# Designing a nanobody against ClpS

The target is ClpS, the ATP-dependent Clp protease adapter protein, from Agrococcus: MTADTAEVPELTATSLGGDWATILWDDPVTLRPYVVRVLMRRFGYTASRADELTAQAEREGRAAVAHGSREEQEMHVAALHADGLVATLEKVPA

The starting binder is a nanobody: QVQLVESGGGLVQAGGTLKLSCAASGSTLSISYMAWYRQAPGKQRELVASINLGGRTNYADSVKGRFTISKDNAENTLYLRMNSLKPEDTAVYYCKALIRRGGPISEYWGQGTQVTVSS

Predicted structure:
């Protein structure tokens, strides 16, 4: 994994209590306000935090938007796919 | 129907090189993300490398500096060049694609190609 030097937190199992992360990928097809609204609705983020994560995805190509169990993150990924957003599951380094 | 077909696997000695290919075919219209995963016997399938539509790449720590992912958008083909292969790289390698179909994203997988690295 390339080092992620962005100030948005790189997730670890220790810091978040889970082994898995939901990764949102940058996708020029989707509009930024739409992505922000999806993050707010799906994850309960404030508008400011959702905008910050969306900006990170644009700047760095990806951003971690949720953490927890594998099963929970699989459900998040499926939900994001249904919303037309590009998302994947990633194991957080222990 | 979308098909992903992997090729290029085989038996290679440690230190060797292989190049895997994954050709996407069918009614494919918009591929947003492609990746290589691998699964060794008795282990969970793990991400090896990925590339998004814009060409940004991501690698597992265990392969960083040794493997290179690339794609040919005109041919909808994903590649993985694997250098300095180790016995621990032995696995079935799977191609994955995230494809936009009428709005939602759908996930597709290939059948896999075996890579065996002997010491």
């Amino acid at each position: 994994m390339t080092a992620d030097t962005a100030e948005v937190p790189e997730l670890t199992a220790t810091s978040l209590g889970g082994d898995w992360a939901t990764i949102l990928w940058d996708d020029p097809v989707t509009l930024r306000p739409y992505v922000v609204r999806v993050l707010m609705r799906r994850f309960g983020y404030t508008a400011s935090r959702a905008d910050e994560l969306t900006a990170q995805a644009e700047r760095e190509g990806r951003a971690a938007v949720a953490h927890g169990s594998r099963e929970e993150q699989e459900m998040h990924v499926a939900a994001l796919h249904a919303d037309g957003l590009v998302a994947t599951l990633e194991k957080v380094p222990a | 129907q979308v098909q992903l077909v992997e090729s290029g696997g085989g038996l290679v000695q440690a230190g060797g090189t292989l190049k895997l290919s994954c050709a996407a075919s069918g009614s494919t219209l918009s591929i947003s993300y492609m990746a290589w995963y691998r699964q060794a016997p008795g282990k969970q399938r793990e991400l090896v490398a990925s590339i998004n539509l814009g060409g940004r790449t991501n690698y597992a720590d265990s392969v960083k500096g040794r493997f290179t992912i690339s794609k040919d958008n005109a041919e909808n083909t994903l590649y993985l060049r694997m250098n300095s292969l180790k016995p621990e790289d032995t696995a079935v390698y799977y191609c994955k694609a995230l494809i936009r179909r009428g709005g939602p994203i759908s996930e597709y997988w290939g059948q896999g190609t075996q890579v065996t690295v002997s010491s």

The site spans the target's strand residues Trp25, Arg62 and Thr88, loops bearing Asp27, Pro28, Gly84 and Val86, and helical His81 and Ala82. Numbering runs sequentially along each chain, without an antibody scheme, and every change is to the binder. None of these binders was made or tested; structures and binding effects alike are predictions.

## Ser32→His/Ser50→Val/Leu98→Asn/Ile105→Phe

Do these changes improve affinity? No, predicted affinity drops sharply.

In CDR3, Leu98 and Ile105 originally rest against the target's His81. This candidate makes one polar and the other bulkier, and has no reliable pose. With two other changes present, the cause is uncertain.

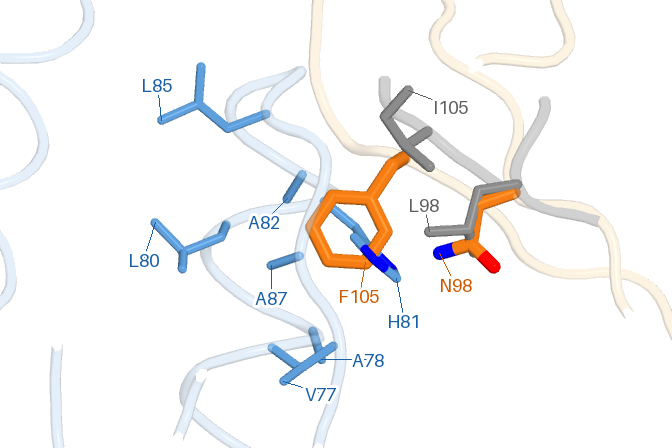
Ile105→Phe/Leu98→Asn laid onto the earlier pose near target His81 and Leu85, with old side chains gray, new ones orange and target residues blue. The close-ups each come from a single predicted structure, whose polar contacts are dashed; the text counts only contacts that most of the models share.

## Ser32→Asp/Arg56→His/Ile105→Arg/Glu107→Pro

Does this candidate bind more or less avidly? Far less avidly, the prediction suggests.

No dependable pose emerges. Arginine brings charge to Ile105's snug contact with the target's His81 and Gly84, and proline constrains the nearby backbone. Either could hurt, as could the other changes.

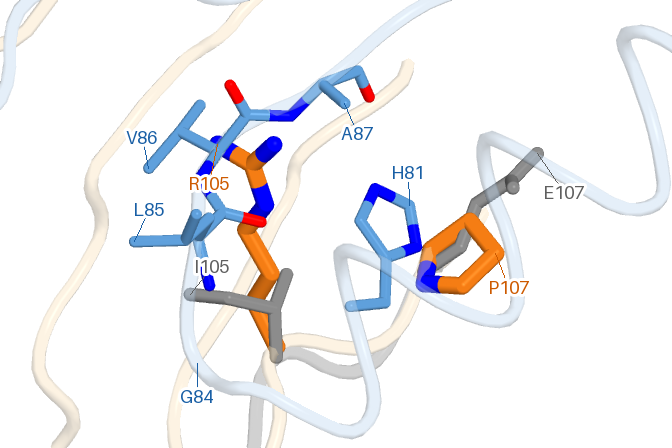
Ile105→Arg/Glu107→Pro laid onto the earlier pose near target His81 and Val86.

## Arg56→Leu

How does Arg56→Leu fare against the running best? It is predicted to fare better, and is carried forward.

In CDR2, arginine hydrogen-bonded to the backbone of the target's Arg59 and Glu60. Leucine gives that up and lies against target Gly61 and Arg62. Nonpolar contact may suit this spot better than a positive charge beside another arginine.

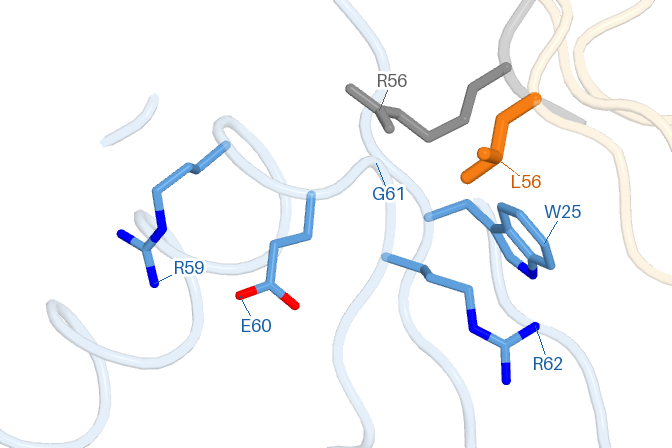
Arg56→Leu beside target Glu60, Gly61 and Arg62.

## Ser32→Lys/Gly54→Tyr/Asn58→His/Pro104→Arg

Is this candidate an improvement or a regression? A predicted improvement, so all four changes stay.

In CDR1, Lys32 keeps serine's contact with the target's Val86 and adds a salt bridge to Asp27. Tyr54 reaches target Pro28 and hydrogen-bonds to Asp26, where glycine made no steady contact. His58 hydrogen-bonds to target Glu90, which asparagine only grazed, and Arg104 settles against target Ala82. Pairing with acidic residues plausibly helps, though the credit belongs to the group.

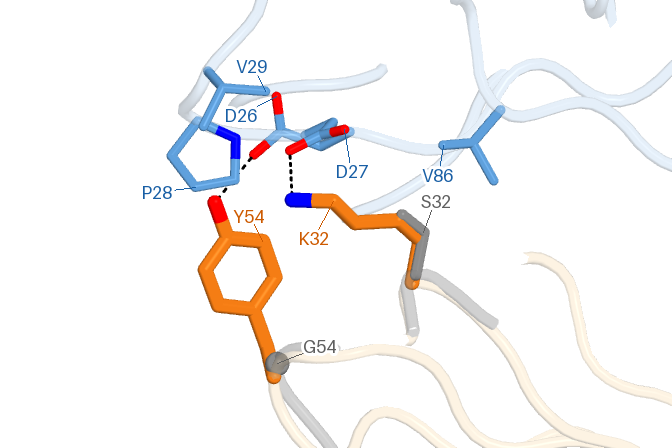
Ser32→Lys/Gly54→Tyr near target Asp26, Asp27, Pro28 and Val86.

## Gly103→Ser

True or false: Gly103→Ser boosts affinity? False; predicted affinity stays about level, and glycine remains.

Both residues merely brush the target's Ala82, Asp83 and Gly84. Elsewhere, binder Leu47 gains contact with target Glu90, without evident benefit.

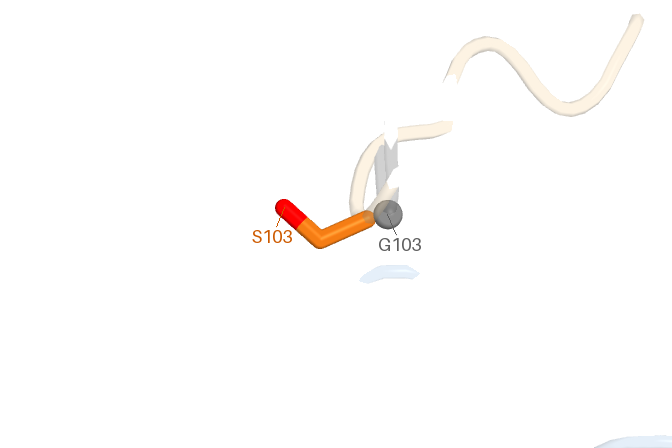
Gly103→Ser, with no target residue close enough to draw.

## Tyr33→Met/Ser50→Gly/Leu98→Ile/Ile105→Lys

Could you tell me whether this set improves affinity? No, computed affinity falls steeply.

The candidate has no trustworthy pose. Tyr33 had covered the target's Trp25 and Thr88, while Ile105 lay along His81 and Gly84 through Val86. Burying lysine there could be costly, but its effect cannot be separated from the rest.

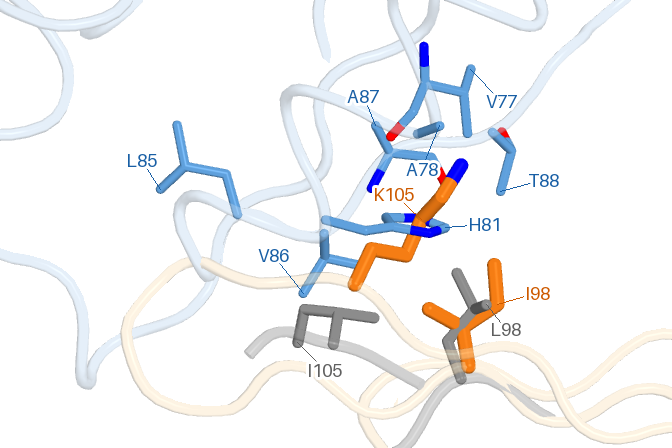
Ile105→Lys/Leu98→Ile laid onto the earlier pose near target His81, Leu85 and Val86.

## Tyr33→Trp/Leu98→Gln/Arg104→Ile

After these changes, is binding stronger or weaker? It is expected to be much weaker.

The binding arrangement becomes uncertain. Tryptophan may crowd the target's Trp25 and Thr88, and glutamine puts a polar group where leucine met His81. Arg104, which touched target Ala82, is replaced too.

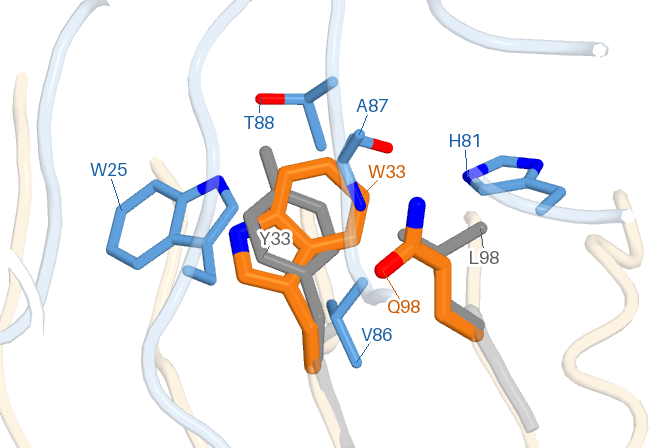
Tyr33→Trp/Leu98→Gln laid onto the earlier pose near target Trp25, His81 and Thr88.

## Arg104→Gly

How does Arg104→Gly compare with the running best? About equally in the prediction, so arginine stays.

Glycine only skims the target's Ala82, where arginine made firm contact. That contact apparently contributes little, which suggests the earlier four-change gain came mostly from the other positions.

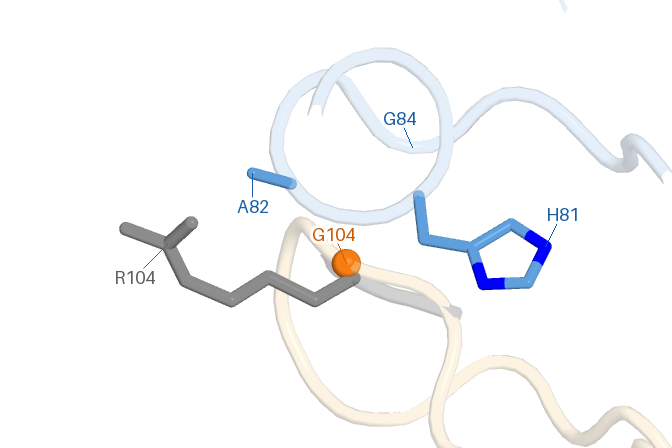
Arg104→Gly near target His81, Ala82 and Gly84.

## Tyr54→Asp/Leu98→Phe/Gly103→Ser

Is this a step forward or back for binding? A large predicted step back.

No convincing pose remains. Gly103→Ser was harmless alone, so suspicion falls on the others. Asp54 replaces a hydrogen-bonding ring with negative charge near the target's Asp26, and Phe98 may be too bulky beside His81.

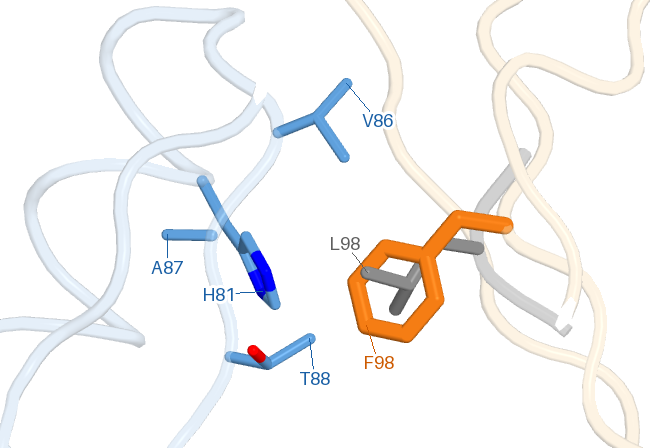
Leu98→Phe near target His81, Val86 and Thr88.

## Ser50→Ala/Leu98→Val/Arg100→Glu/Gly103→Asp

True or false: these changes raise affinity? False; modelled affinity goes far down.

In CDR3, Arg100 had formed a salt bridge with the target's Asp27, touched Val29 and hydrogen-bonded to the Gly84 backbone. Glutamate would repel Asp27 and cannot donate that bond. However, Leu98 also changes, so the loss of a credible pose has several possible causes.

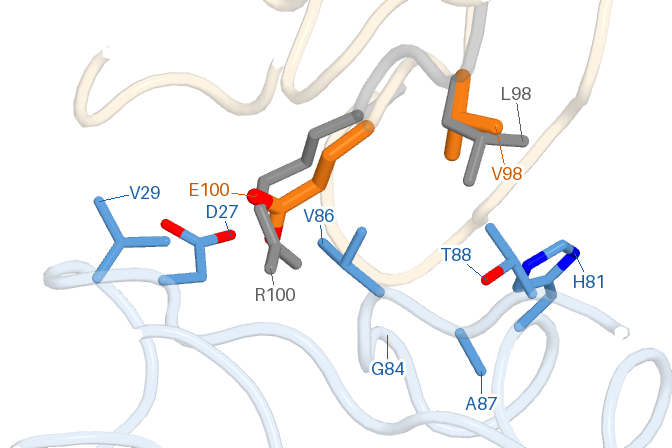
Arg100→Glu/Leu98→Val laid onto the earlier pose near target Asp27, His81 and Gly84.

## Leu98→Thr

Does Leu98→Thr improve affinity? No, predicted affinity plunges.

This change alone leaves no reliable pose. Threonine is shorter, more polar and branched near the backbone, so it probably cannot fill leucine's place against the target's His81. Leucine may also support CDR3's shape. This sensitivity could account for the earlier losses involving position 98.

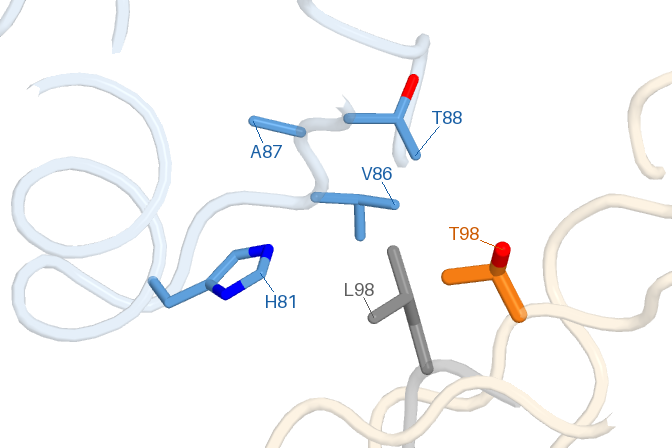
Leu98→Thr near target His81, Val86 and Thr88.

## Gly103→Ile

With Gly103→Ile, does the binder hold more or less avidly? Apparently neither; predicted binding barely moves, and glycine is kept.

Like glycine and serine, isoleucine only grazes the target's Ala82 through Gly84. The side chain seems to have little to reach here.

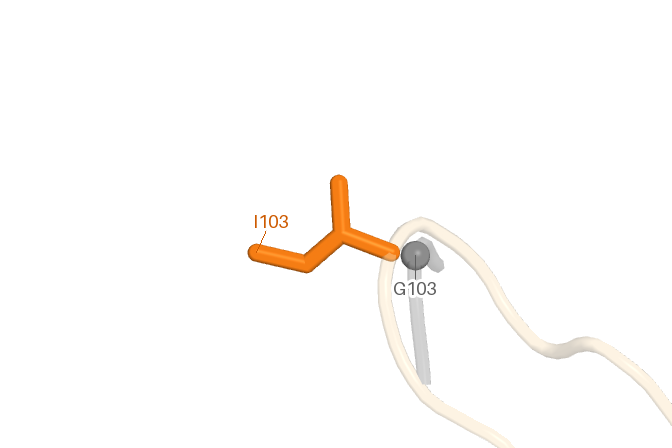
Gly103→Ile, with no target residue near enough to be shown.

## Tyr33→Leu/Asn52→Gly/Tyr59→Gln

How does this candidate fare? Better, by prediction, and it becomes the running best.

Leu33 keeps tyrosine's contacts with the target's Trp25 and Thr88 and adds Val86. Gly52 largely gives up asparagine's contact with Trp25, while position 59 has no steady contact before or after. Binder Leu56 and Asp61 gain contacts with target Arg62 and Pro93, respectively, and Tyr54 loses target Asp26. Smaller side chains may let the binder seat better around Trp25, though no change is isolated.

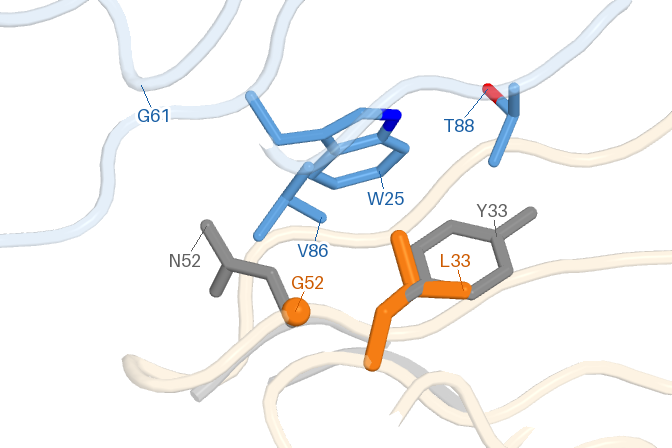
Tyr33→Leu/Asn52→Gly near target Trp25, Val86 and Thr88.

## Leu56→Ile

Is Leu56→Ile an improvement or a regression? Neither; it is predicted to perform on par, and leucine stays.

Isoleucine retains leucine's contacts with the target's Trp25 and Gly61 but loses Arg62. Nonpolar character seems to matter more here than exact shape.

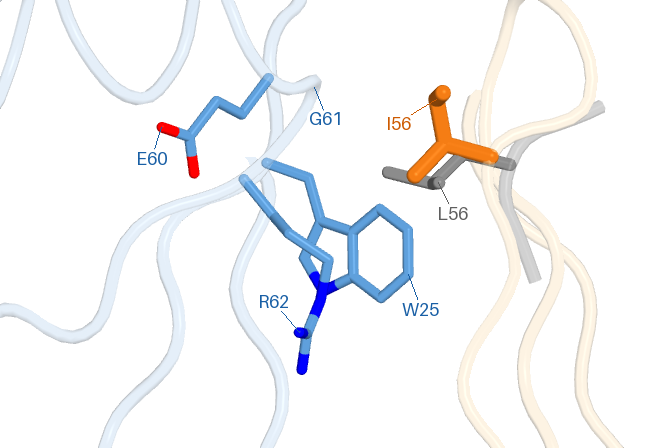
Leu56→Ile beside target Trp25, Gly61 and Arg62.

## Leu53→Lys/His58→Asn/Arg104→Val/Ile105→Trp

True or false: this combination strengthens binding? False; computed affinity drops heavily.

The pose is no longer dependable. The changes replace Leu53's nonpolar contact with the target's Pro28, the histidine that bonded to Glu90, and the arginine beside Ala82. Tryptophan may also overfill Ile105's space by target His81. Which matters most is unresolved.

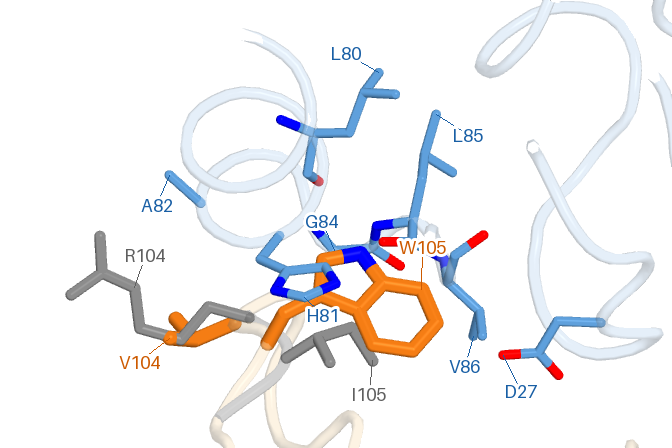
Ile105→Trp/Arg104→Val laid onto the earlier pose near target His81, Ala82 and Val86.

## Gly52→Leu/Leu98→Met/Ile105→Val

Do these three changes improve affinity? No, predicted affinity drops, though a pose survives.

Val105 preserves isoleucine's contacts, including the backbone hydrogen bond to the target's His81. Met98 reaches beyond His81 to target Val86 and Thr88, and Leu52 presses on target Trp25 and Gly61. Meanwhile, binder Leu33 loses target Thr88, and framework Gln44 and Arg45 lose contacts with target Arg70. Added bulk may shift the binder, outweighing the contacts it gains.

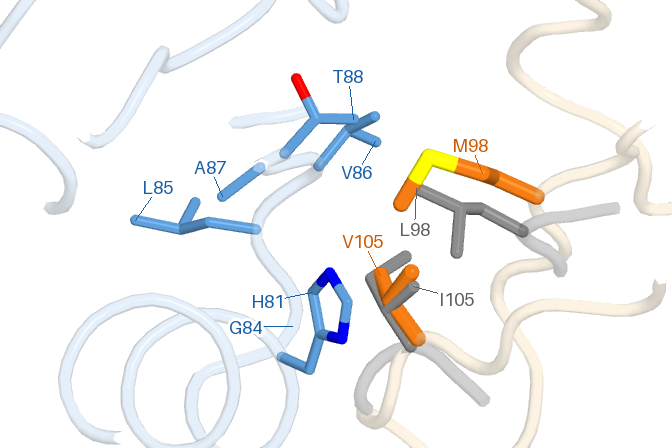
Ile105→Val/Leu98→Met near target His81, Val86 and Thr88.

## Lys32→His/Arg100→Ser/Ile105→His

Does this candidate bind more or less avidly? Much less avidly, according to the prediction.

It has no reliable pose. The changes remove the Lys32 and Arg100 salt bridges to the target's Asp27 and put a polar ring in Ile105's place against His81. Each could contribute.

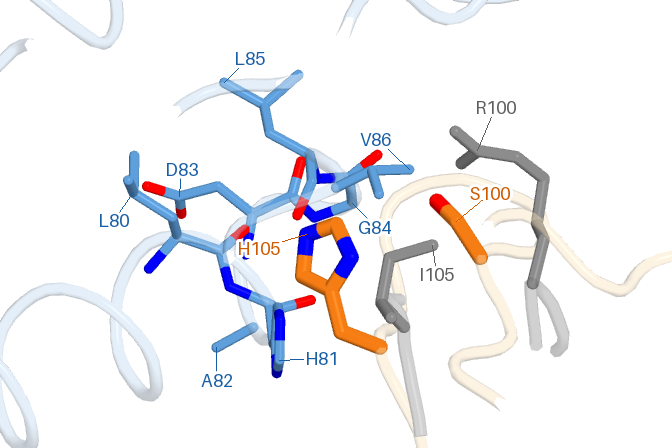
Ile105→His/Arg100→Ser laid onto the earlier pose near target His81 and Gly84.

## The best design and what ClpS wants

The best design carries Ser32→Lys/Tyr33→Leu/Asn52→Gly/Gly54→Tyr/Arg56→Leu/Asn58→His/Tyr59→Gln/Pro104→Arg. It is predicted to bind far better than the start, with a confidently modelled interface.

Its sequence is: QVQLVESGGGLVQAGGTLKLSCAASGSTLSIKLMAWYRQAPGKQRELVASIGLYGLTHQADSVKGRFTISKDNAENTLYLRMNSLKPEDTAVYYCKALIRRGGRISEYWGQGTQVTVSS

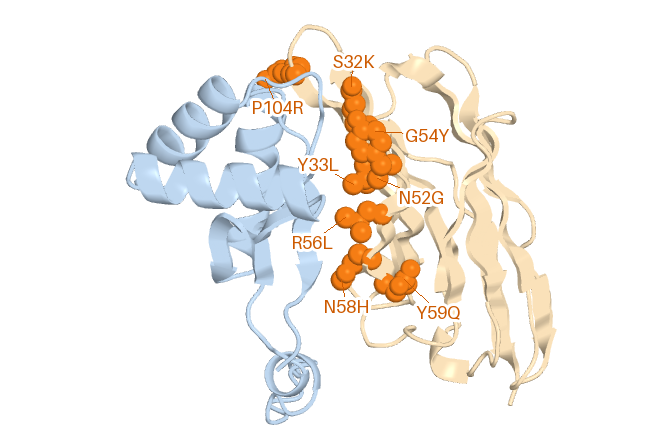
The final complex, with the target pale blue, the binder pale orange and side chains that differ from the start as orange spheres.

The predictions favor medium-sized nonpolar side chains at the heart of the site. Binder Leu98 and Ile105 flank the target's His81, and the evidence is clearest for Leu98, where a single change was very costly. Around target Trp25, they favor binder Leu33 together with Gly52, and leucine or isoleucine at 56.

The favored design also answers the target's acids: binder Lys32 and Arg100 pair with Asp27, and His58 hydrogen-bonds to Glu90. Binder Leu53 and Tyr54 cover target Pro28, while framework Gln44 and Arg45 engage target Arg70. These assignments are less certain because none was probed alone. Binder positions 103 and 104 tolerate the single changes tried.

The predictions argue against a short polar residue at 98. More tentatively, since these changes came in groups, they disfavor charged or aromatic residues at 105, extra bulk around target Trp25, and acidic side chains facing target Asp26 and Asp27.